The target is the macro domain of the DNA ADP-ribosyl glycohydrolase from Mycobacterium bovis. The site is mostly loops, with a few helical residues, and is rich in lysine and arginine. The binder, a 93-residue minibinder, meets it with helices 1 and 4. All structures here are computed, and every effect on binding comes from calculation rather than experiment.

Target sequence: MITYGSGDLLRADTEALVNTVNCVGVMGKGIALQFKRRYPEMFTAYEKACKRGEVTIGKMFVVDTGQLDGPKHIINFPTKKHWRAPSKLAYIDAGLIDLIRVIRELNIASVAVPPLGVGNGGLDWEDVEQRLVSAFQQLPDVDAVIYPPSGGSRA

Starting binder: QSKEERLDEVFDLSISVLARLYDAHEEGPEALVETLEELIGEANEEEAELARILREYADQVEADPGAANPERFEEFMDRVHEWFQARIRAIAQ

The two are predicted to dock like this:
């Protein structure tokens, strides 16, 4: 089931939260900075993975939160090669293939998704939204909560 | 020198090089060429391929400042990024 959320994605009631990241180990602005502040151990794992070349466009970097309450997974979705580089729709397309794979493998029942590559990444929301809807239609049993940029996202 | 120390060194170099290139691009084509030439001069033998990538772009921008447009600059930055990623992965194996 696809629904739209508003407000703070980090407070979503979903089993997984999707974060937007670059491939060079910095969470310095927008939603990524909020994730770094909220989940510092996740950031440490992400930074280490970047230093080893393990965070790449088209592949999710998933960190378990270890929490009894709240989300079980942070799914770091690389949308940019560097925090100053633009995003591209090709990066979103490749990443969504892997996001769907991860959701299936981990049997994730619900996920909160930010406006991938919009804002600082420079992509148009209409193009990204269309891709999100199409991807999550492949997962009819997953509750996908999509957060539009007009809801205050600044990734 | 340990694998972890080598990975840290290459990673730190990548952060520095990318930041300097982005900053120079914002200043303009003359600053970009100056920074490219500085980076070429700083490259060691293990960075010879990186130095060639830098030289090629520097020559293009020097001959035609229009080669510093956002599209061409990001194509160049993709090549630099991929060189660093390949280097890091080779060390991490």
């Amino acid at each position: 089931m696809i629904t739209y959320g508003s407000g703070d994605l980090l407070r979503a009631d979903t089993e997984a939260l999707v974060n937007t990241v670059n491939c060079v180990g910095v969470m310095g602005k927008g939603i990524a900075l909020q994730f770094k502040r909220r989940y510092p151990e996740m950031f440490t794992a992400y930074e280490k993975a970047c230093k080893r070349g393990e965070v790449t466009i088209g592949k999710m970097f998933v960190v378990d939160t270890g929490q009894l309450d709240g989300p079980k997974h942070i799914i770091n979705f690389p949308t940019k090669k560097h925090w100053r580089a633009p995003s591209k729709l090709a990066y979103i397309d490749a990443g969504l293939i892997d996001l769907i794979r991860v959701i299936r493998e981990l049997n994730i029942a619900s996920v909160a998704v930010p406006p991938l590559g919009v804002g600082n990444g420079g992509l148009d929301w209409e193009d990204v939204e269309q891709r999100l809807v199409s991807a999550f239609q492949q997962l009819p049993d997953v509750d996908a909560v999509i957060y539009p940029p007009s809801g205050g996202s600044r990734a | 020198q340990s694998k972890e120390e080598r990975l840290d060194e290459v990673f730190d170099l990548s952060i520095s090089v990318l930041a300097r290139l982005y900053d120079a691009h914002e200043e303009g084509p003359e600053a970009l060429v100056e920074t490219l030439e500085e980076l070429i001069g700083e490259a060691n033998e293990e960075e010879a391929e990186l130095a060639r990538i830098l030289r090629e772009y520097a020559d293009q921008v020097e001959a035609d400042p229009g080669a510093a447009n956002p599209e061409r600059f990001e194509e160049f930055m993709d090549r630099v990024h991929e060189w660093f990623q390949a280097r890091i992965r080779a060390i991490a194996q």

Replacements are always in the binder, and each mutant is compared with the parent sequence, meaning the best design so far.

The first mutant is L18M+D78Y. L18 rests against target H82, and D78 forms salt bridges with target K81 and K88. Predicted affinity is far lower, and the model cannot place the binder reliably. Removing an acid from between two lysines is a plausible cause, though L18M may contribute.

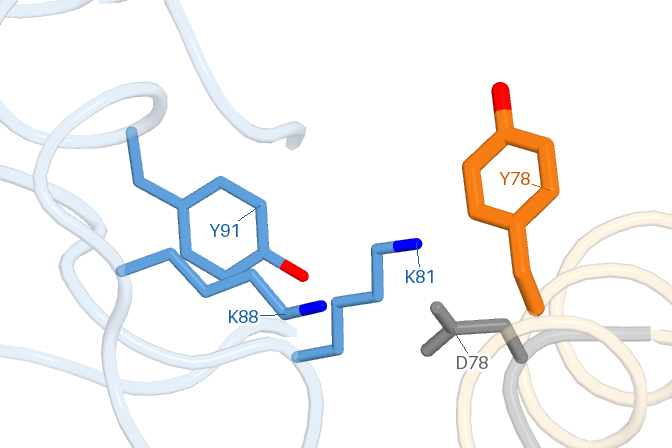
D78Y near target K81, K88 and Y91, with the old side chain gray, the new one orange and target residues blue. Here and below, any dashes link polar atoms that lie close in one sampled model; the text follows the consensus of the predictions, so the two can differ.

In E74M+Q85A, E74 lies against target P86, while Q85 grazes target C23, G53 and V55. The pair is expected to hurt badly. M74 reaches target A85 as well as P86, but the new alanine makes no lasting contact, and binder I15 leaves target W83. Alanine may be too short for its position.

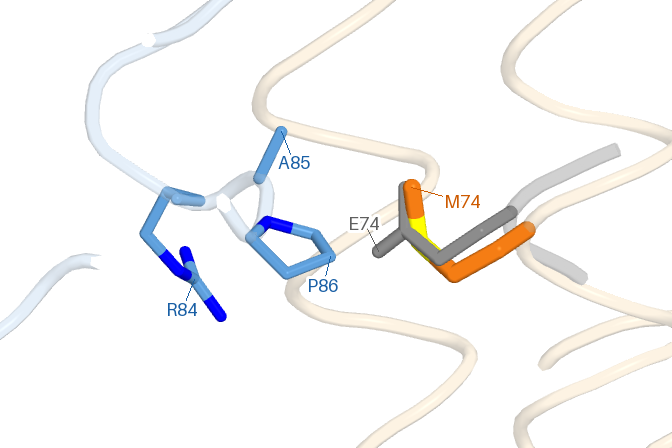
E74M beside target R84, A85 and P86.

H81R+E82Q changes two neighbors of target K81: H81 leans on it and E82 pairs with its charge. This is predicted to weaken binding greatly, and no dependable complex emerges. Adding a positive charge and removing a negative one beside a lysine probably makes the surfaces less complementary.

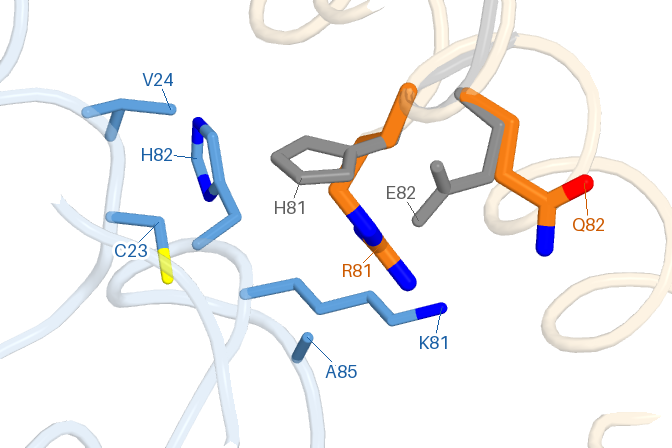
H81R+E82Q laid onto the parent's pose, with target C23, V24, K81, H82 and A85.

Next is Y22F+H81L. Y22 sits against target H82, R84 and A85, and H81 against target K81. Predicted affinity falls sharply. Both new side chains keep those partners, and binder E74 gains a salt bridge to target K88. However, binder F11 and I15 lose target V24, and binder E4 loses target R52, so helix 1 may be seated less well.

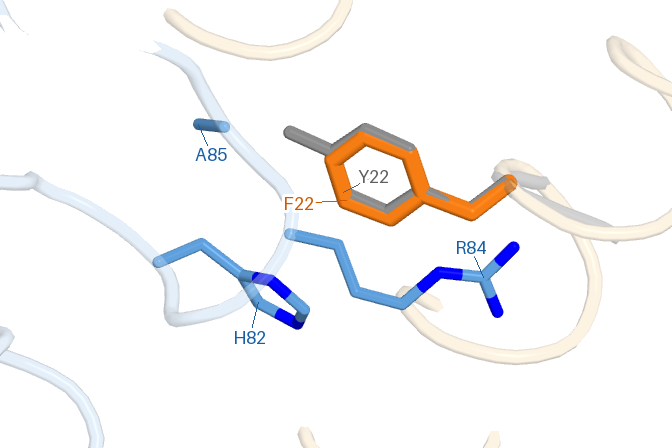
Y22F with target H82, R84 and A85.

F11Q+H81F replaces F11, which touches target V24, C50 and K51, along with the histidine beside target K81. The combination is predicted to be harmless, with no clear gain. Q11 hydrogen-bonds to the V24 backbone and stays against K51, while F81 contacts target C23, V24 and K81. These additions may offset the loss of the ring at 11 and of binder I15's contact with V24.

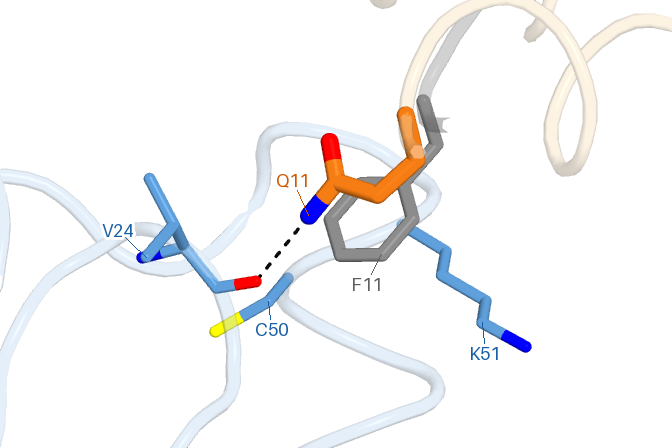
F11Q near target V24, C50 and K51.

In D23W+R89L, D23 starts with a salt bridge to target R84, and R89 with a hydrogen bond to the backbone of target G53. The mutant is predicted to be very harmful. Its placement is uncertain, but neither hydrophobic side chain could reproduce the polar interaction it replaces.

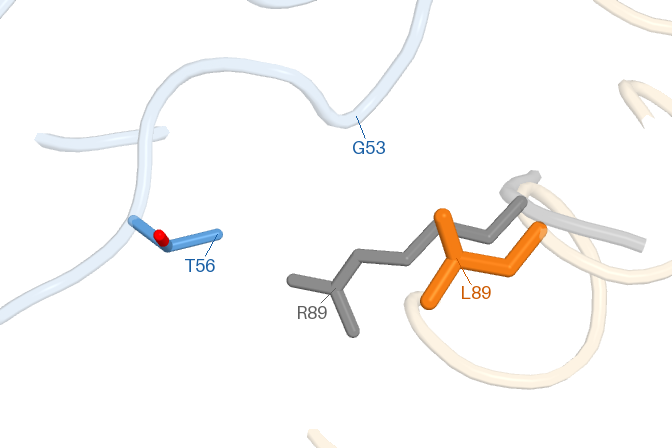
R89L beside target G53 and T56.

F11W+L18Q alters the phenylalanine against target V24, C50 and K51 and the leucine against target H82. Together they are predicted to strengthen binding, and this becomes the parent sequence. W11 hydrogen-bonds to the V24 backbone and lies against K51, while Q18 keeps the H82 contact. Tryptophan plausibly suits this spot by combining a broad ring with an NH donor, although the two replacements are not tested separately.

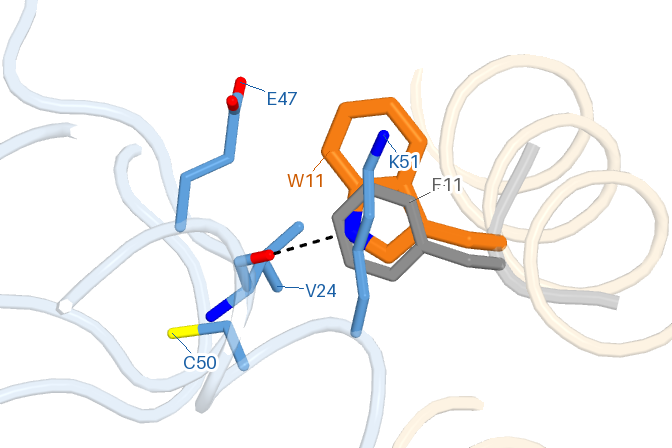
F11W among target V24, E47, C50 and K51.

W11I+A19W changes that tryptophan, with its hold on target V24 and K51, and an alanine that only brushes target R84. Predicted affinity is much lower, with no trustworthy binding geometry. Isoleucine cannot donate a side-chain hydrogen bond, and a tryptophan at 19 may crowd the interface.

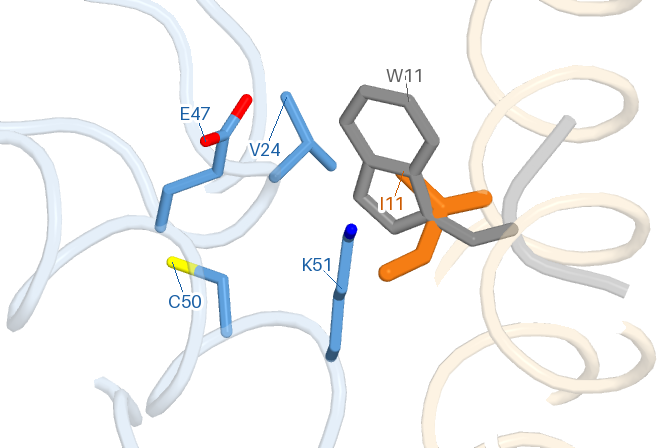
W11I with target V24, E47, C50 and K51.

In Y22D+D78Q, Y22 contacts target H82 and R84, while D78 touches target K81 and pairs with target K88. The changes are expected to hurt severely, and the model finds no convincing arrangement. An aromatic surface and a salt bridge are removed together, so either loss could be responsible.

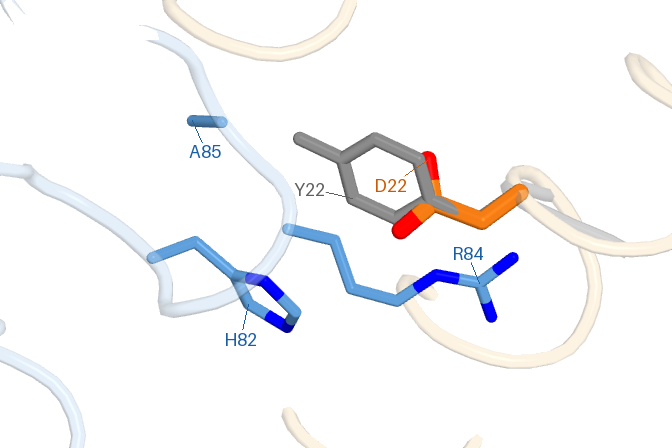
Y22D laid onto the parent's pose, with target H82, R84 and A85.

E74P+I88K replaces the glutamate against target P86 and the isoleucine against target R52. Predicted affinity is higher, so both replacements enter the parent sequence. P74 stays on P86, and the binder's new K88 lies along target K51, R52 and G53. Binder L7 now meets R52 and binder Q85 hydrogen-bonds to the backbone of target V55, though binder I15 loses target W83. A lysine beside basic residues is surprising, so the gain probably reflects a better fit rather than charge.

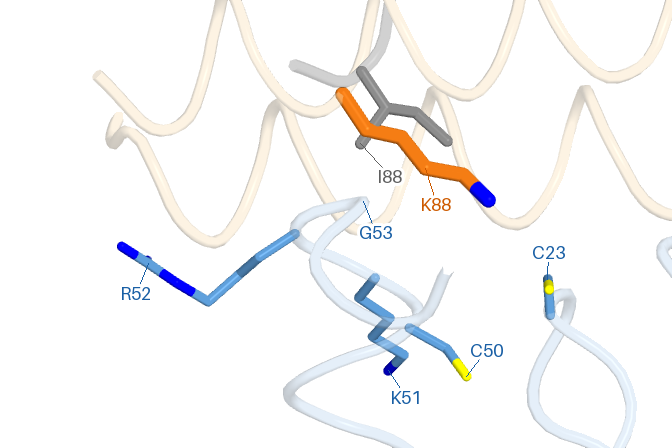
I88K near target C23, C50, K51, R52 and G53.

Q85T+A92D changes the glutamine bonded to the target's V55 backbone and an alanine resting on target R52. This is predicted to weaken binding. T85 only skims target G53 and T56. D92 forms a salt bridge with R52 but also sits near the like charge of target E54. That repulsion and the missing hydrogen bond may outweigh the gains, which include binder E4 pairing with R52 and binder I15 returning to target W83.

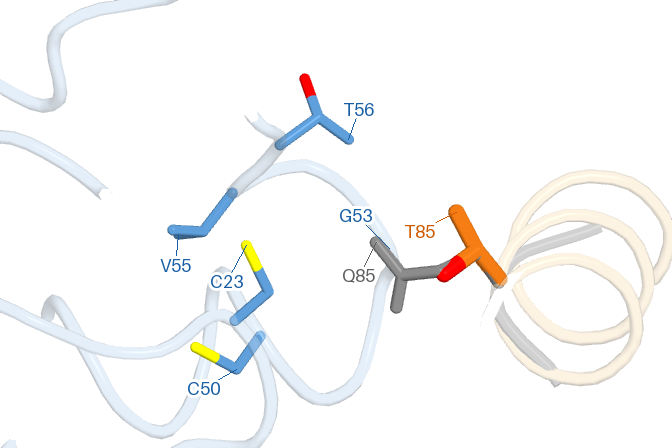
Q85T with target C23, C50, G53, V55 and T56.

In Y22D+H81E, the original residues contact target H82 and R84 (Y22) and target K81 (H81). The pair is predicted to be strongly harmful, and the complex cannot be modelled with confidence. Acids might seem suited to this basic surface, but both mutants containing Y22D fare poorly, suggesting that charge cannot substitute for the ring.

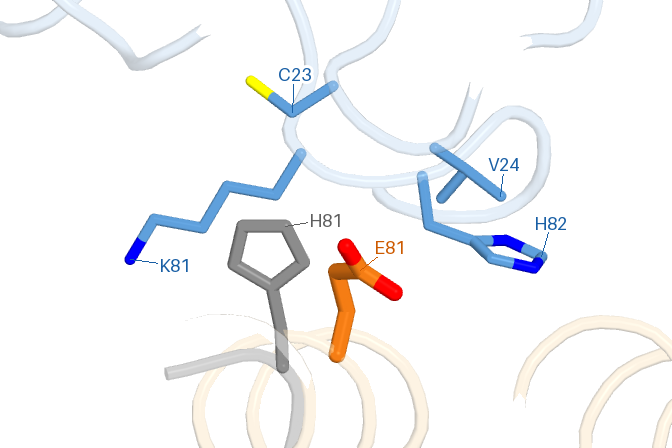
H81E near target C23, V24, K81 and H82.

Q18M+K88Q replaces the glutamine against target H82 and the lysine along target K51, R52 and G53. Predicted affinity is about the same, and the parent sequence stays. Both new residues keep the same partners, and binder I15 regains target W83. Reach seems to matter more than charge at 88. Methionine also looks tolerable at 18, pointing to D78Y as the likelier problem in the first mutant.

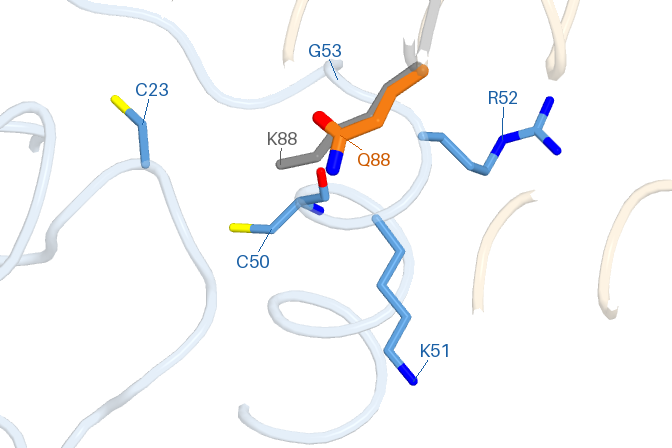
K88Q beside target C23, C50, K51, R52 and G53.

In W11E+E82D, W11 holds the target's V24 backbone and K51, and E82 pairs with target K81. The mutant is expected to hurt considerably. D82 keeps the salt bridge, whereas E11 retains only the K51 contact, and binder L7 and K88 both leave target R52. Position 11 is the likelier cause, since glutamate offers neither a ring nor a hydrogen-bond donor.

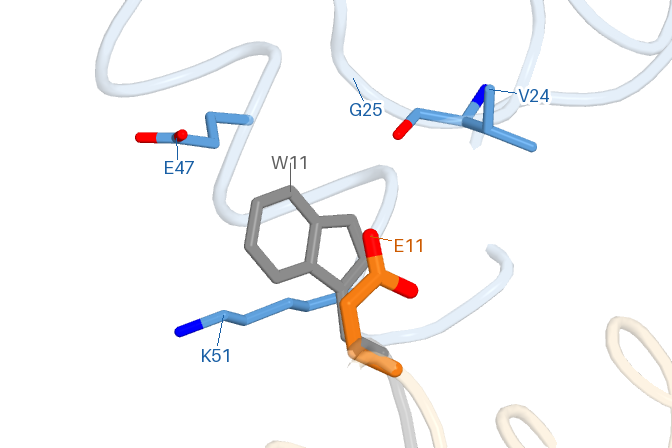
W11E with target V24, G25, E47 and K51.

I15M+Y22F changes an isoleucine that scarcely reaches target V24 and the tyrosine on target H82 and R84. Binding is predicted to be essentially unchanged, so neither replacement is kept. M15 contacts target V24 and W83, and F22 covers target H82, R84 and A85, without a net benefit. The tyrosine hydroxyl appears dispensable, which casts suspicion on H81L in the earlier Y22F mutant, although the parent differed.

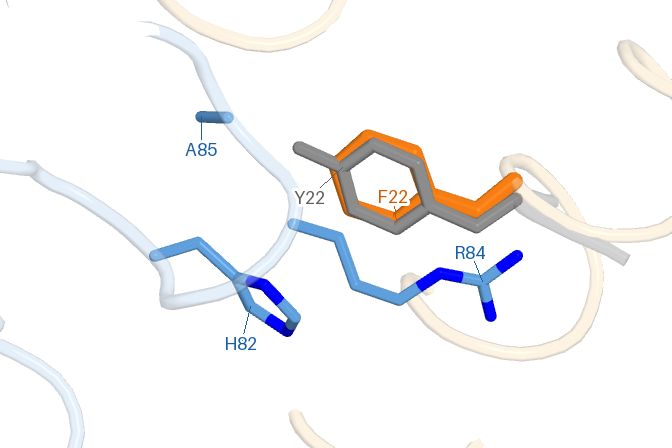
Y22F against target H82, R84 and A85.

Q85S+A92D again replaces the glutamine bonded to target V55 and the alanine on target R52. Predicted affinity drops steeply. S85 has no persistent partner, while D92 again pairs with R52 close to target E54, and binder E4 and I15 make the same gains as before. Only position 85 differs from Q85T+A92D, so serine appears to be an even poorer substitute than threonine, probably because it leaves more space unfilled.

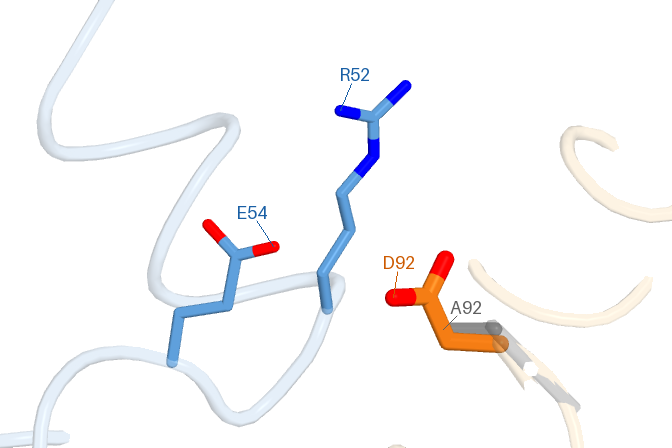
A92D near target R52 and E54.

The best design overall carries F11W+L18Q+E74P+I88K. Its predicted affinity is far higher than that of the starting binder, and its interface is modelled with confidence.

Final binder: QSKEERLDEVWDLSISVQARLYDAHEEGPEALVETLEELIGEANEEEAELARILREYADQVEADPGAANPERFPEFMDRVHEWFQARKRAIAQ

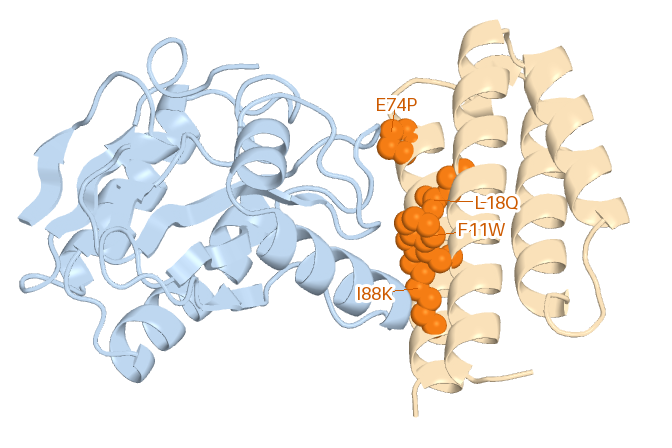
The final complex, with the target pale blue, the binder pale orange and side chains that differ from the start as orange spheres.

The predictions favor a binder that combines hydrogen bonds to the target's backbone with acids facing its basic residues. Binder W11 bonds to V24, Q85 to V55 and R89 to G53. Binder D8 pairs with target K51, D23 and E26 with target R84, D78 with target K81 and K88, and E82 with target K81.

Around these, the favored side chains are an aromatic ring at binder position 22, glutamine or methionine at 18, and lysine or glutamine at 88. P74 against target P86 belongs to one of the helpful pairs, and histidine or phenylalanine appears acceptable at 81.

The predictions argue against shortening Q85, putting isoleucine or glutamate at 11, and removing the acids at 23, 78 or 82. They also discourage adding acids at 22, 81 or 92 simply because a basic residue is nearby. Since every mutant carries two replacements, these preferences for individual positions remain inferences.